The target was the protein with UniProt accession A3DCH1, modelled as this sequence: NDLLYERTFDEGLCFPWHTCEDSGGKCDFAVVDVPGEPGNKAFRLTVIDKGQNKWSVQMRHRGITLEQGHTYTVRFTIWSDKSCRVYAKIGQMGEPYTEYWNNNWNPFNLTPGQKLTVEQNFTMNYPTDDTCEFTFHLGGELAAGTPYYVYLDDVSLYDP

The starting nanobody, numbered sequentially along its chain, was: QLQLVESGGGLVQPGGSLRLSCEASGFTFSSYAMGWYRQAPGKQRELVAFISSGGSTNYADSVKGRFTISRDNAKNTVYLQMNSLRPEDTAIYYCAKDRGWPYGSEDYWGKGTPVTVSS

Computed backbone of the complex, before any changes:
């Protein structure tokens, strides 16, 4: 089963994906047609102000439970019209903000005109946690010169 | 000091309507996204509706077509119009400033306004 409620955006809806602004960050979002791909839509984040911190601009999906001992497949396609970075993670949405997957603490580099498709596995070695979120941080030092777009599509958190 | 004050909850019959309000202070309201969440007894707090600083909206599937989120930046207020209410909508409804890390702190939530849908 997939733990994400909304994965493709192809019906023009994005709930429960939403944005978060903090420490001077500012962004907006829409679901848009992907040029050259009839019937395909993506979540488009507009980064308006990068803010002070990496977490100042986010797009995220909440309502996730990770079960101890399960191995999950994380998959997504992400791209931007500018050269920027994104820090992706799955973890607690509140204190102590434990991160259960985060690409070994490495942001992904986005190159204009190139879609990045990520697929990784991780095993939940912590006690079962029903307070989790899948989030992408795009603010502060991660950002390019604003304004610009970041697109997310075909996002999945699969439990075989 | 950041404050979020919800109001407008109450007891209503199935099929009825309520309008929730959340008045915000202590931050530049027009610069931030806002959300409505709800929590039924024994269940997780879940996102119900979300409105960006620019006015874009999103809804949980369970409320789509029945609930409408809106904002009035001049009054520092976000609203949730709830129509065609069902017993499963019974919950405490919370207004939240949708800020970055760490989201979910008690300091960024209102105290909640209870909504009961019962015959």
């Amino acid at each position: 089963n997939d733990l994400l409620y909304e994965r493709t955006f192809d019906e023009g809806l994005c709930f429960p994906w939403h944005t978060c602004e903090d420490s001077g960050g500012k962004c907006d979002f829409a679901v848009v047609d992907v040029p050259g791909e009839p019937g395909n839509k993506a979540f488009r984040l507009t980064v308006i102000d990068k803010g002070q911190n990496k977490w100042s601009v986010q797009m995220r999906h909440r309502g996730i439970t990770l079960e101890q001992g399960h191995t999950y497949t994380v998959r997504f396609t992400i791209w931007s019209d500018k050269s920027c970075r994104v820090y992706a993670k799955i973890g607690q949405m509140g204190e102590p903000y434990t991160e259960y997957w985060n690409n070994n603490w490495n942001p992904f580099n986005l190159t204009p005109g190139q879609k990045l498709t990520v697929e990784q596995n991780f095993t939940m070695n912590y006690p079962t946690d029903d307070t989790c979120e899948f989030t992408f941080h795009l603010g502060g030092e991660l950002a390019a010169g604003t304004p610009y777009y970041v697109y997310l599509d075909d996002v999945s958190l699969y439990d075989p | 000091q950041l404050q979020l004050v919800e109001s407008g909850g109450g007891l209503v019959q199935p099929g009825g309507s309520l309008r929730l309000s959340c008045e915000a202070s202590g931050f530049t309201f027009s610069s931030y996204a806002m959300g409505w969440y709800r929590q039924a007894p024994g269940k997780q707090r879940e996102l119900v509706a979300f409105i960006s600083s620019g006015g874009s909206t999103n809804y949980a599937d369970s409320v789509k077509g029945r609930f409408t989120i809106s904002r009035d930046n001049a009054k520092n207020t976000v609203y949730l119009q709830m129509n065609s209410l069902r017993p499963e909508d019974t919950a405490i409804y919370y207004c939240a400033k949708d800020r970055g890390w760490p989201y979910g702190s008690e300091d960024y939530w209102g105290k909640g306004t209870p909504v009961t849908v019962s015959s």

All structures and binding effects described here were computed, and none was measured.

The first candidate combined A96T, W101T and Y103W in the binder's CDR3 loop, and it ranked just as poorly as the starting design. The substitutions removed a large aromatic ring at position 101, enlarged the one at 103 and added a branched side chain at 96. Neither design could be placed reliably on the target, and the starting sequence remained the running best.

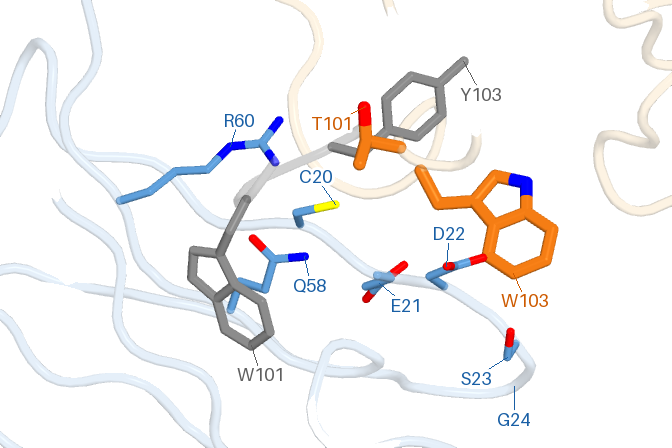
W101T and Y103W near target Glu21, Asp22, Gln58 and Arg60, with the earlier binder overlaid on the new pose, old side chains in gray, new ones in orange and target residues in blue. Here and below, any dashes link polar atoms that lie close in one sampled model; the discussion ignores those that don't recur across predictions.

The second candidate carried W101N alone and left the ranking unchanged. Exchanging a bulky indole for a small polar amide gave no clearer binding mode, which suggested that binder Trp101 had contributed little. Despite the tie, this candidate became the running best, and Asn101 was carried forward.

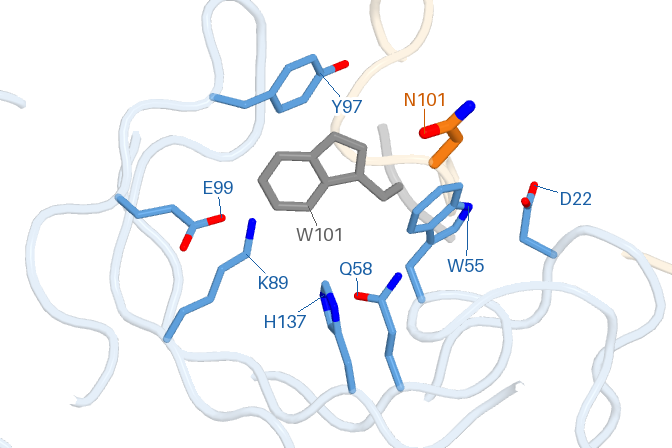
W101N with target Asp22, Trp55, Gln58 and Tyr97.

Next came N101S with S105D, a pair computed to be neutral. Serine kept binder position 101 small and polar, while aspartate added a negative charge to CDR3. The nanobody's placement stayed uncertain, and neither substitution was kept.

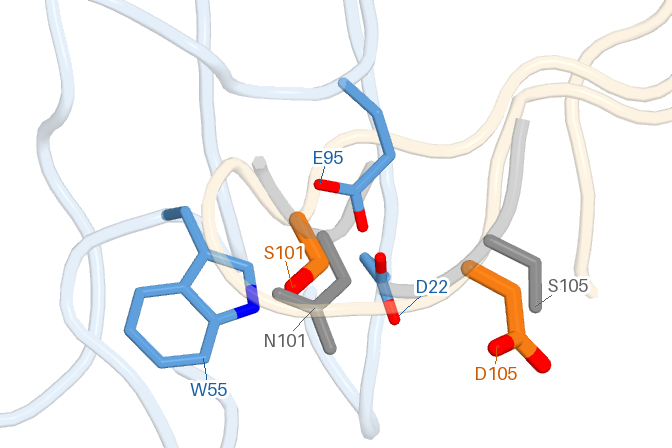
N101S and S105D with target Asp22, Trp55 and Glu95.

The fourth candidate, with F27R, N101T and Y103W, ranked level with the running best. It replaced a hydrophobic ring in CDR1 with a positive charge and put threonine and tryptophan into CDR3. No dependable interface emerged, so the candidate was set aside.

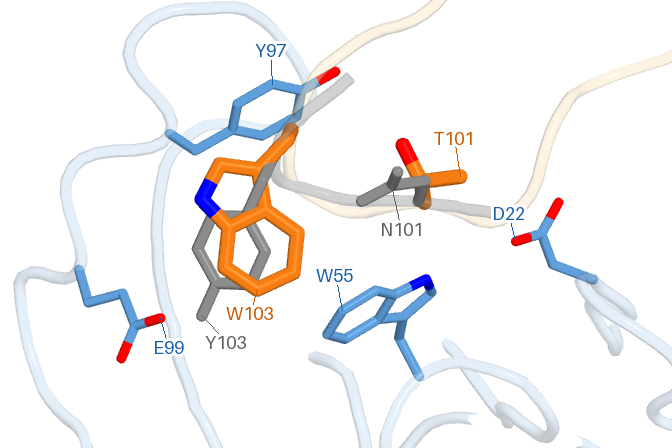
N101T and Y103W beside target Asp22, Trp55, Tyr97 and Glu99.

Combining N101T and Y103W with E106L made no difference to the ranking. Leucine removed a negative charge and made CDR3 more hydrophobic, but the binder still lacked a well-defined position on the target. The running best stayed as it was.

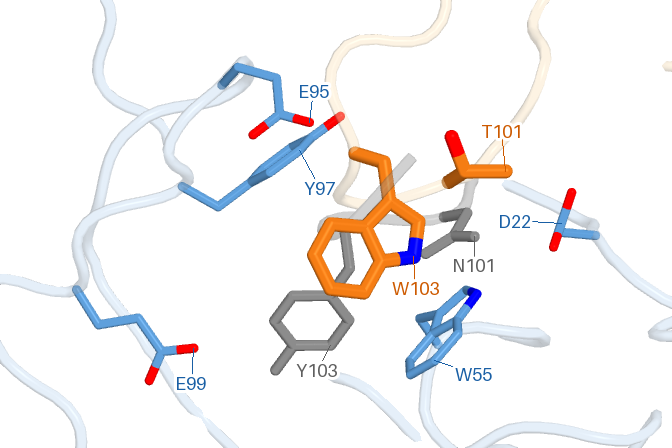
Y103W and N101T with target Trp55, Glu95, Tyr97 and Glu99.

The sixth candidate joined G35A to N101T and Y103W and ranked no better or worse than the running best. Alanine added a methyl group at the end of CDR1, a change that can restrict backbone flexibility. The binding mode remained unresolved, and these substitutions were dropped.

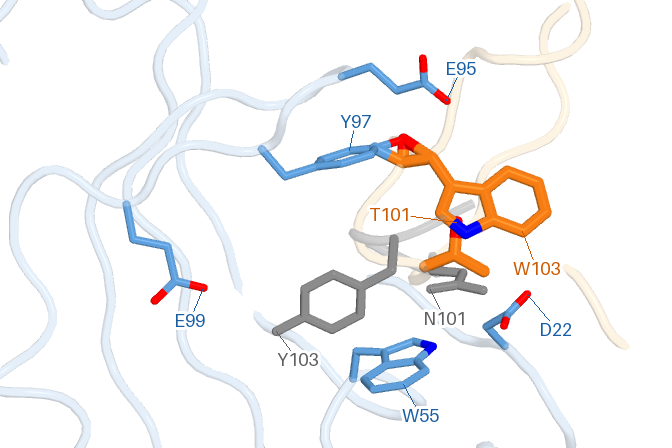
Y103W and N101T alongside target Asp22, Trp55, Glu95 and Tyr97.

The seventh candidate joined D61Y to N101T and Y103W and ranked better. At framework position 61, a short acidic side chain gave way to a large, uncharged aromatic one. Because the same two CDR3 residues had brought no gain in several earlier combinations, Tyr61 was the likeliest contributor, although it may have depended on them. The pose was still too uncertain for contacts to explain the gain. All three substitutions entered the running best.

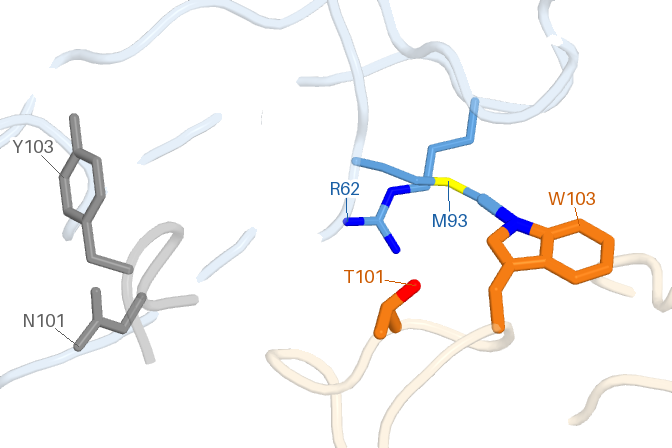
N101T and Y103W near target Arg62 and Met93, with the earlier binder overlaid on the new pose.

Y61D and E106P, tried together, were computed to be unfavorable. One restored the framework aspartate, and the other introduced a proline, which constrains the backbone, into CDR3. Either could have been responsible, and there were no trustworthy contacts to distinguish them. Neither was retained.

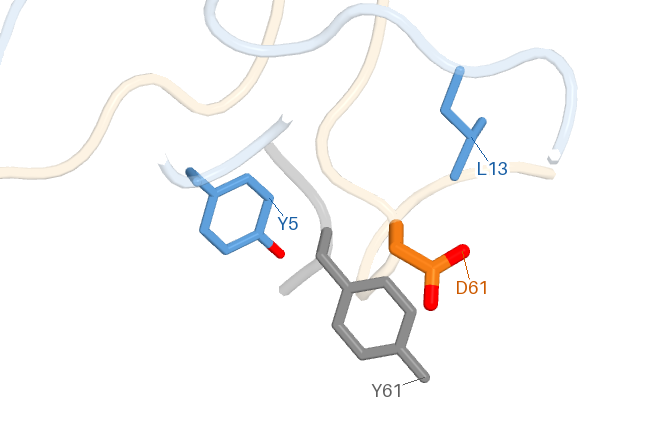
Y61D with target Tyr5 and Leu13.

The ninth candidate paired Y61D with A96V and ranked worse than the running best, which was kept. Valine added bulk at the base of CDR3, with effects that the uncertain pose could not reveal. The feature shared with the preceding candidate was the loss of binder Tyr61, which hinted that the tyrosine mattered.

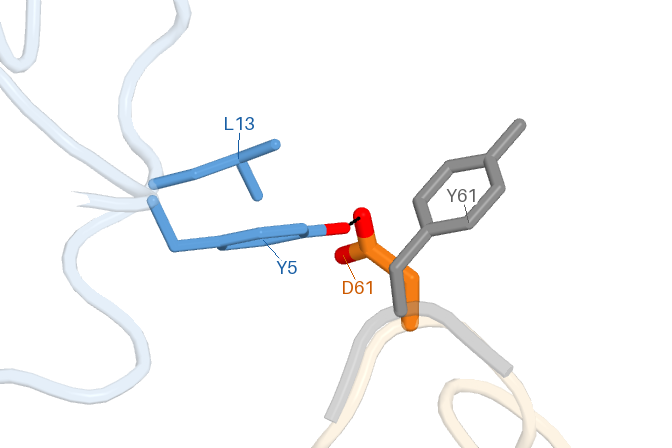
Target Tyr5 and Leu13 shown with the binder's Y61D substitution.

A candidate carrying Y61D, T101Y and W103H was expected to reduce affinity and was not adopted. Besides removing the framework tyrosine, it put a large ring at binder position 101 and a smaller, more polar ring at 103. With three simultaneous changes and no reliable placement, the cost could not be assigned to any one of them.

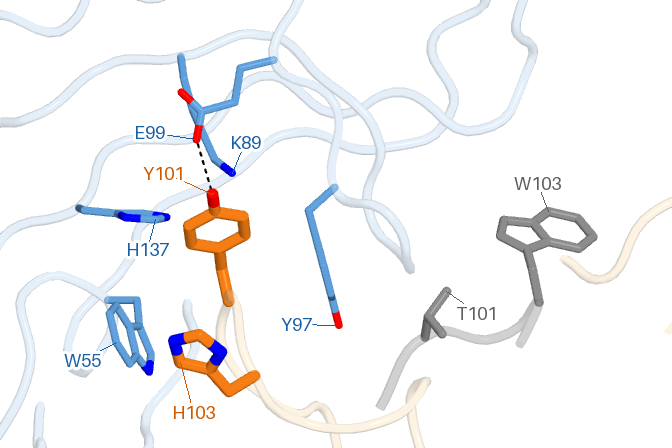
T101Y and W103H near target Trp55, Lys89, Tyr97 and His137, with the earlier binder overlaid on the new pose.

The eleventh candidate, Y61D with W103F, probably ranked worse. Phenylalanine kept binder position 103 aromatic but offered less surface than tryptophan and no hydrogen bond donor. A doubtful result without a settled pose said little about which ring was preferable, and the running best kept Tyr61 and Trp103.

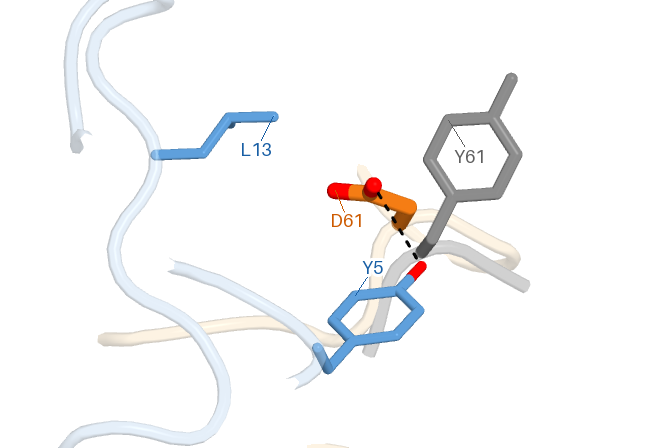
Y61D in the binder's framework, with target Tyr5 and Leu13.

Pairing S52T with Y61D was computed to be unfavorable, leaving the running best unchanged. The CDR2 substitution was conservative, preserving a hydroxyl while adding a methyl group. Contacts again offered no explanation, but every candidate that restored binder Asp61 had now ranked worse or probably worse. The simplest inference was that tyrosine suited this position better than aspartate.

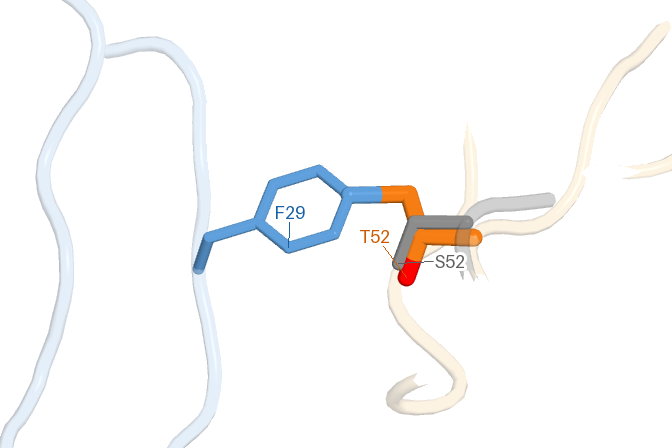
S52T near target Phe29, with the earlier binder overlaid on the new pose.

The thirteenth candidate introduced S56T and N58T in CDR2 and was expected to enhance affinity. It became the running best, and unlike its predecessor it had a credible pose. Binder Thr56 formed a hydrogen bond with target Asp28 and lay against target Phe29, while binder Thr58 rested against target Phe15 and Phe29.

Threonine carries both a hydroxyl and a methyl group, so it plausibly suited a patch where an acidic residue adjoined aromatic rings. Its branched side chain also favors an extended backbone, which may have steadied this stretch of CDR2. The two substitutions arrived together, so neither could be credited alone.

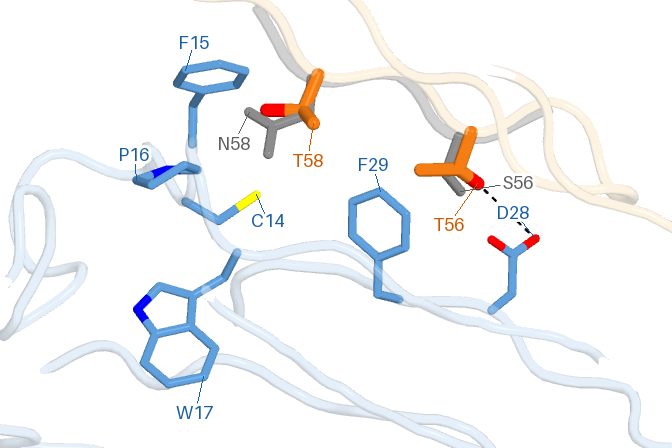
S56T and N58T with target Phe15, Trp17, Asp28 and Phe29.

With T56S, Y61D and S105I, the next candidate ranked far worse. In the running best, binder Thr56 engaged target Asp28 and Phe29, binder Tyr61 lay against target Leu13, and binder Ser105 only grazed target Glu95 and Tyr97. After the substitutions, the nanobody could no longer be placed with confidence, and none of them was kept. The Leu13 contact suggested a reason for the earlier pattern at binder position 61: an aromatic ring can cover a leucine side chain, whereas a charged aspartate prefers water.

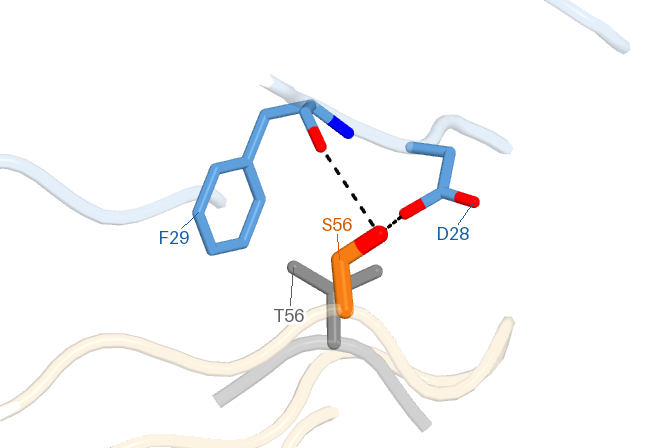
T56S with target Asp28 and Phe29.

Another candidate carried only T56S and Y61D and was computed to be strongly unfavorable. The defined pose was lost again, along with the contacts of binder Thr56 to target Asp28 and Phe29 and of binder Tyr61 to target Leu13. S105I was therefore not needed for a large drop. Serine retained a hydroxyl, so the missing methyl group at 56, the exchange of a ring for a charge at 61, or both were the likely causes. The running best was retained.

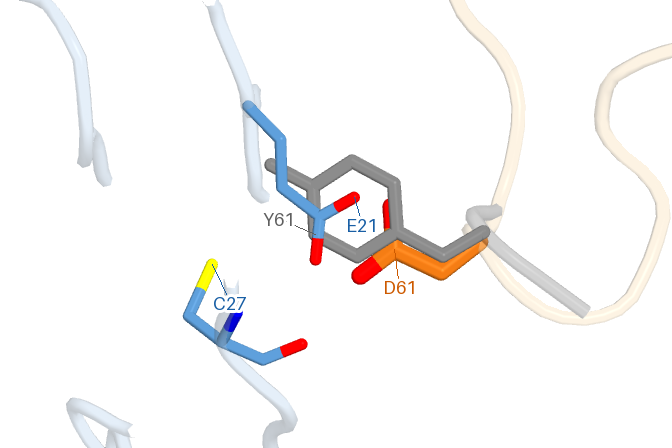
Y61D with target Glu21 and Cys27, with the earlier binder overlaid on the new pose.

The best design overall was the thirteenth candidate, which differed from the start by S56T, N58T, D61Y, W101T and Y103W: QLQLVESGGGLVQPGGSLRLSCEASGFTFSSYAMGWYRQAPGKQRELVAFISSGGTTTYAYSVKGRFTISRDNAKNTVYLQMNSLRPEDTAIYYCAKDRGTPWGSEDYWGKGTPVTVSS

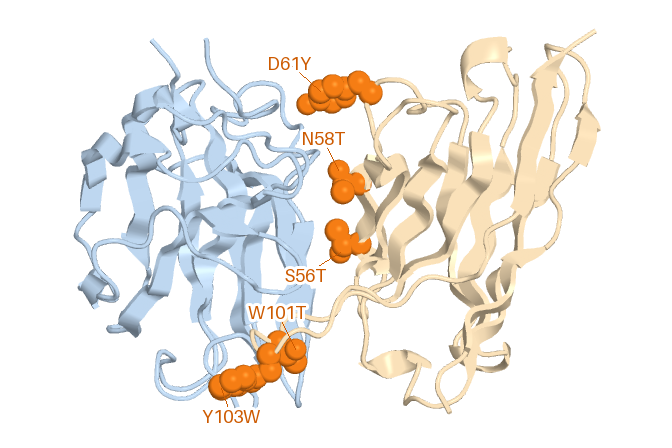
The whole final complex, with the target in pale blue, the binder in pale orange and the side chains that differ from the start as orange spheres.

This design ranked far better than the starting nanobody, although its predicted interface was still weak. The predictions chiefly favored uncharged side chains with some nonpolar surface opposite target Leu13, Phe15 and Phe29: tyrosine at binder position 61 and threonines at 56 and 58. Unchanged binder residues extended this patch, with Leu47 against target Phe15 and His18, Phe50 against target His18, Thr19 and Phe29, and Ala60 against target Phe15.

Polar contacts complemented that packing. Binder Ser52 and Thr56 formed hydrogen bonds with target Asp28, binder Ser53 with target Glu21, and binder Gln44 with target Asp130. In CDR3, Asp98 formed salt bridges with target Arg60 and Arg62, Gly100 made a backbone hydrogen bond with target Gln58, and Glu106 lay against target Gly94. Binder Thr101 and Trp103 both met target Trp55, and Thr101 added a backbone hydrogen bond with target Tyr97, although this pair brought no gain until Tyr61 accompanied it.

For this target, then, the predictions favored a binder with an aromatic ring at 61 and small branched side chains at 56 and 58, supported in the model by hydrophobic residues at 47 and 50, hydroxyls at 52 and 53, an acid at 98, and threonine and tryptophan at 101 and 103. They gave no support to changing CDR3 alone while the pose was unsettled. Above all, they argued against aspartate at 61, especially together with serine at 56.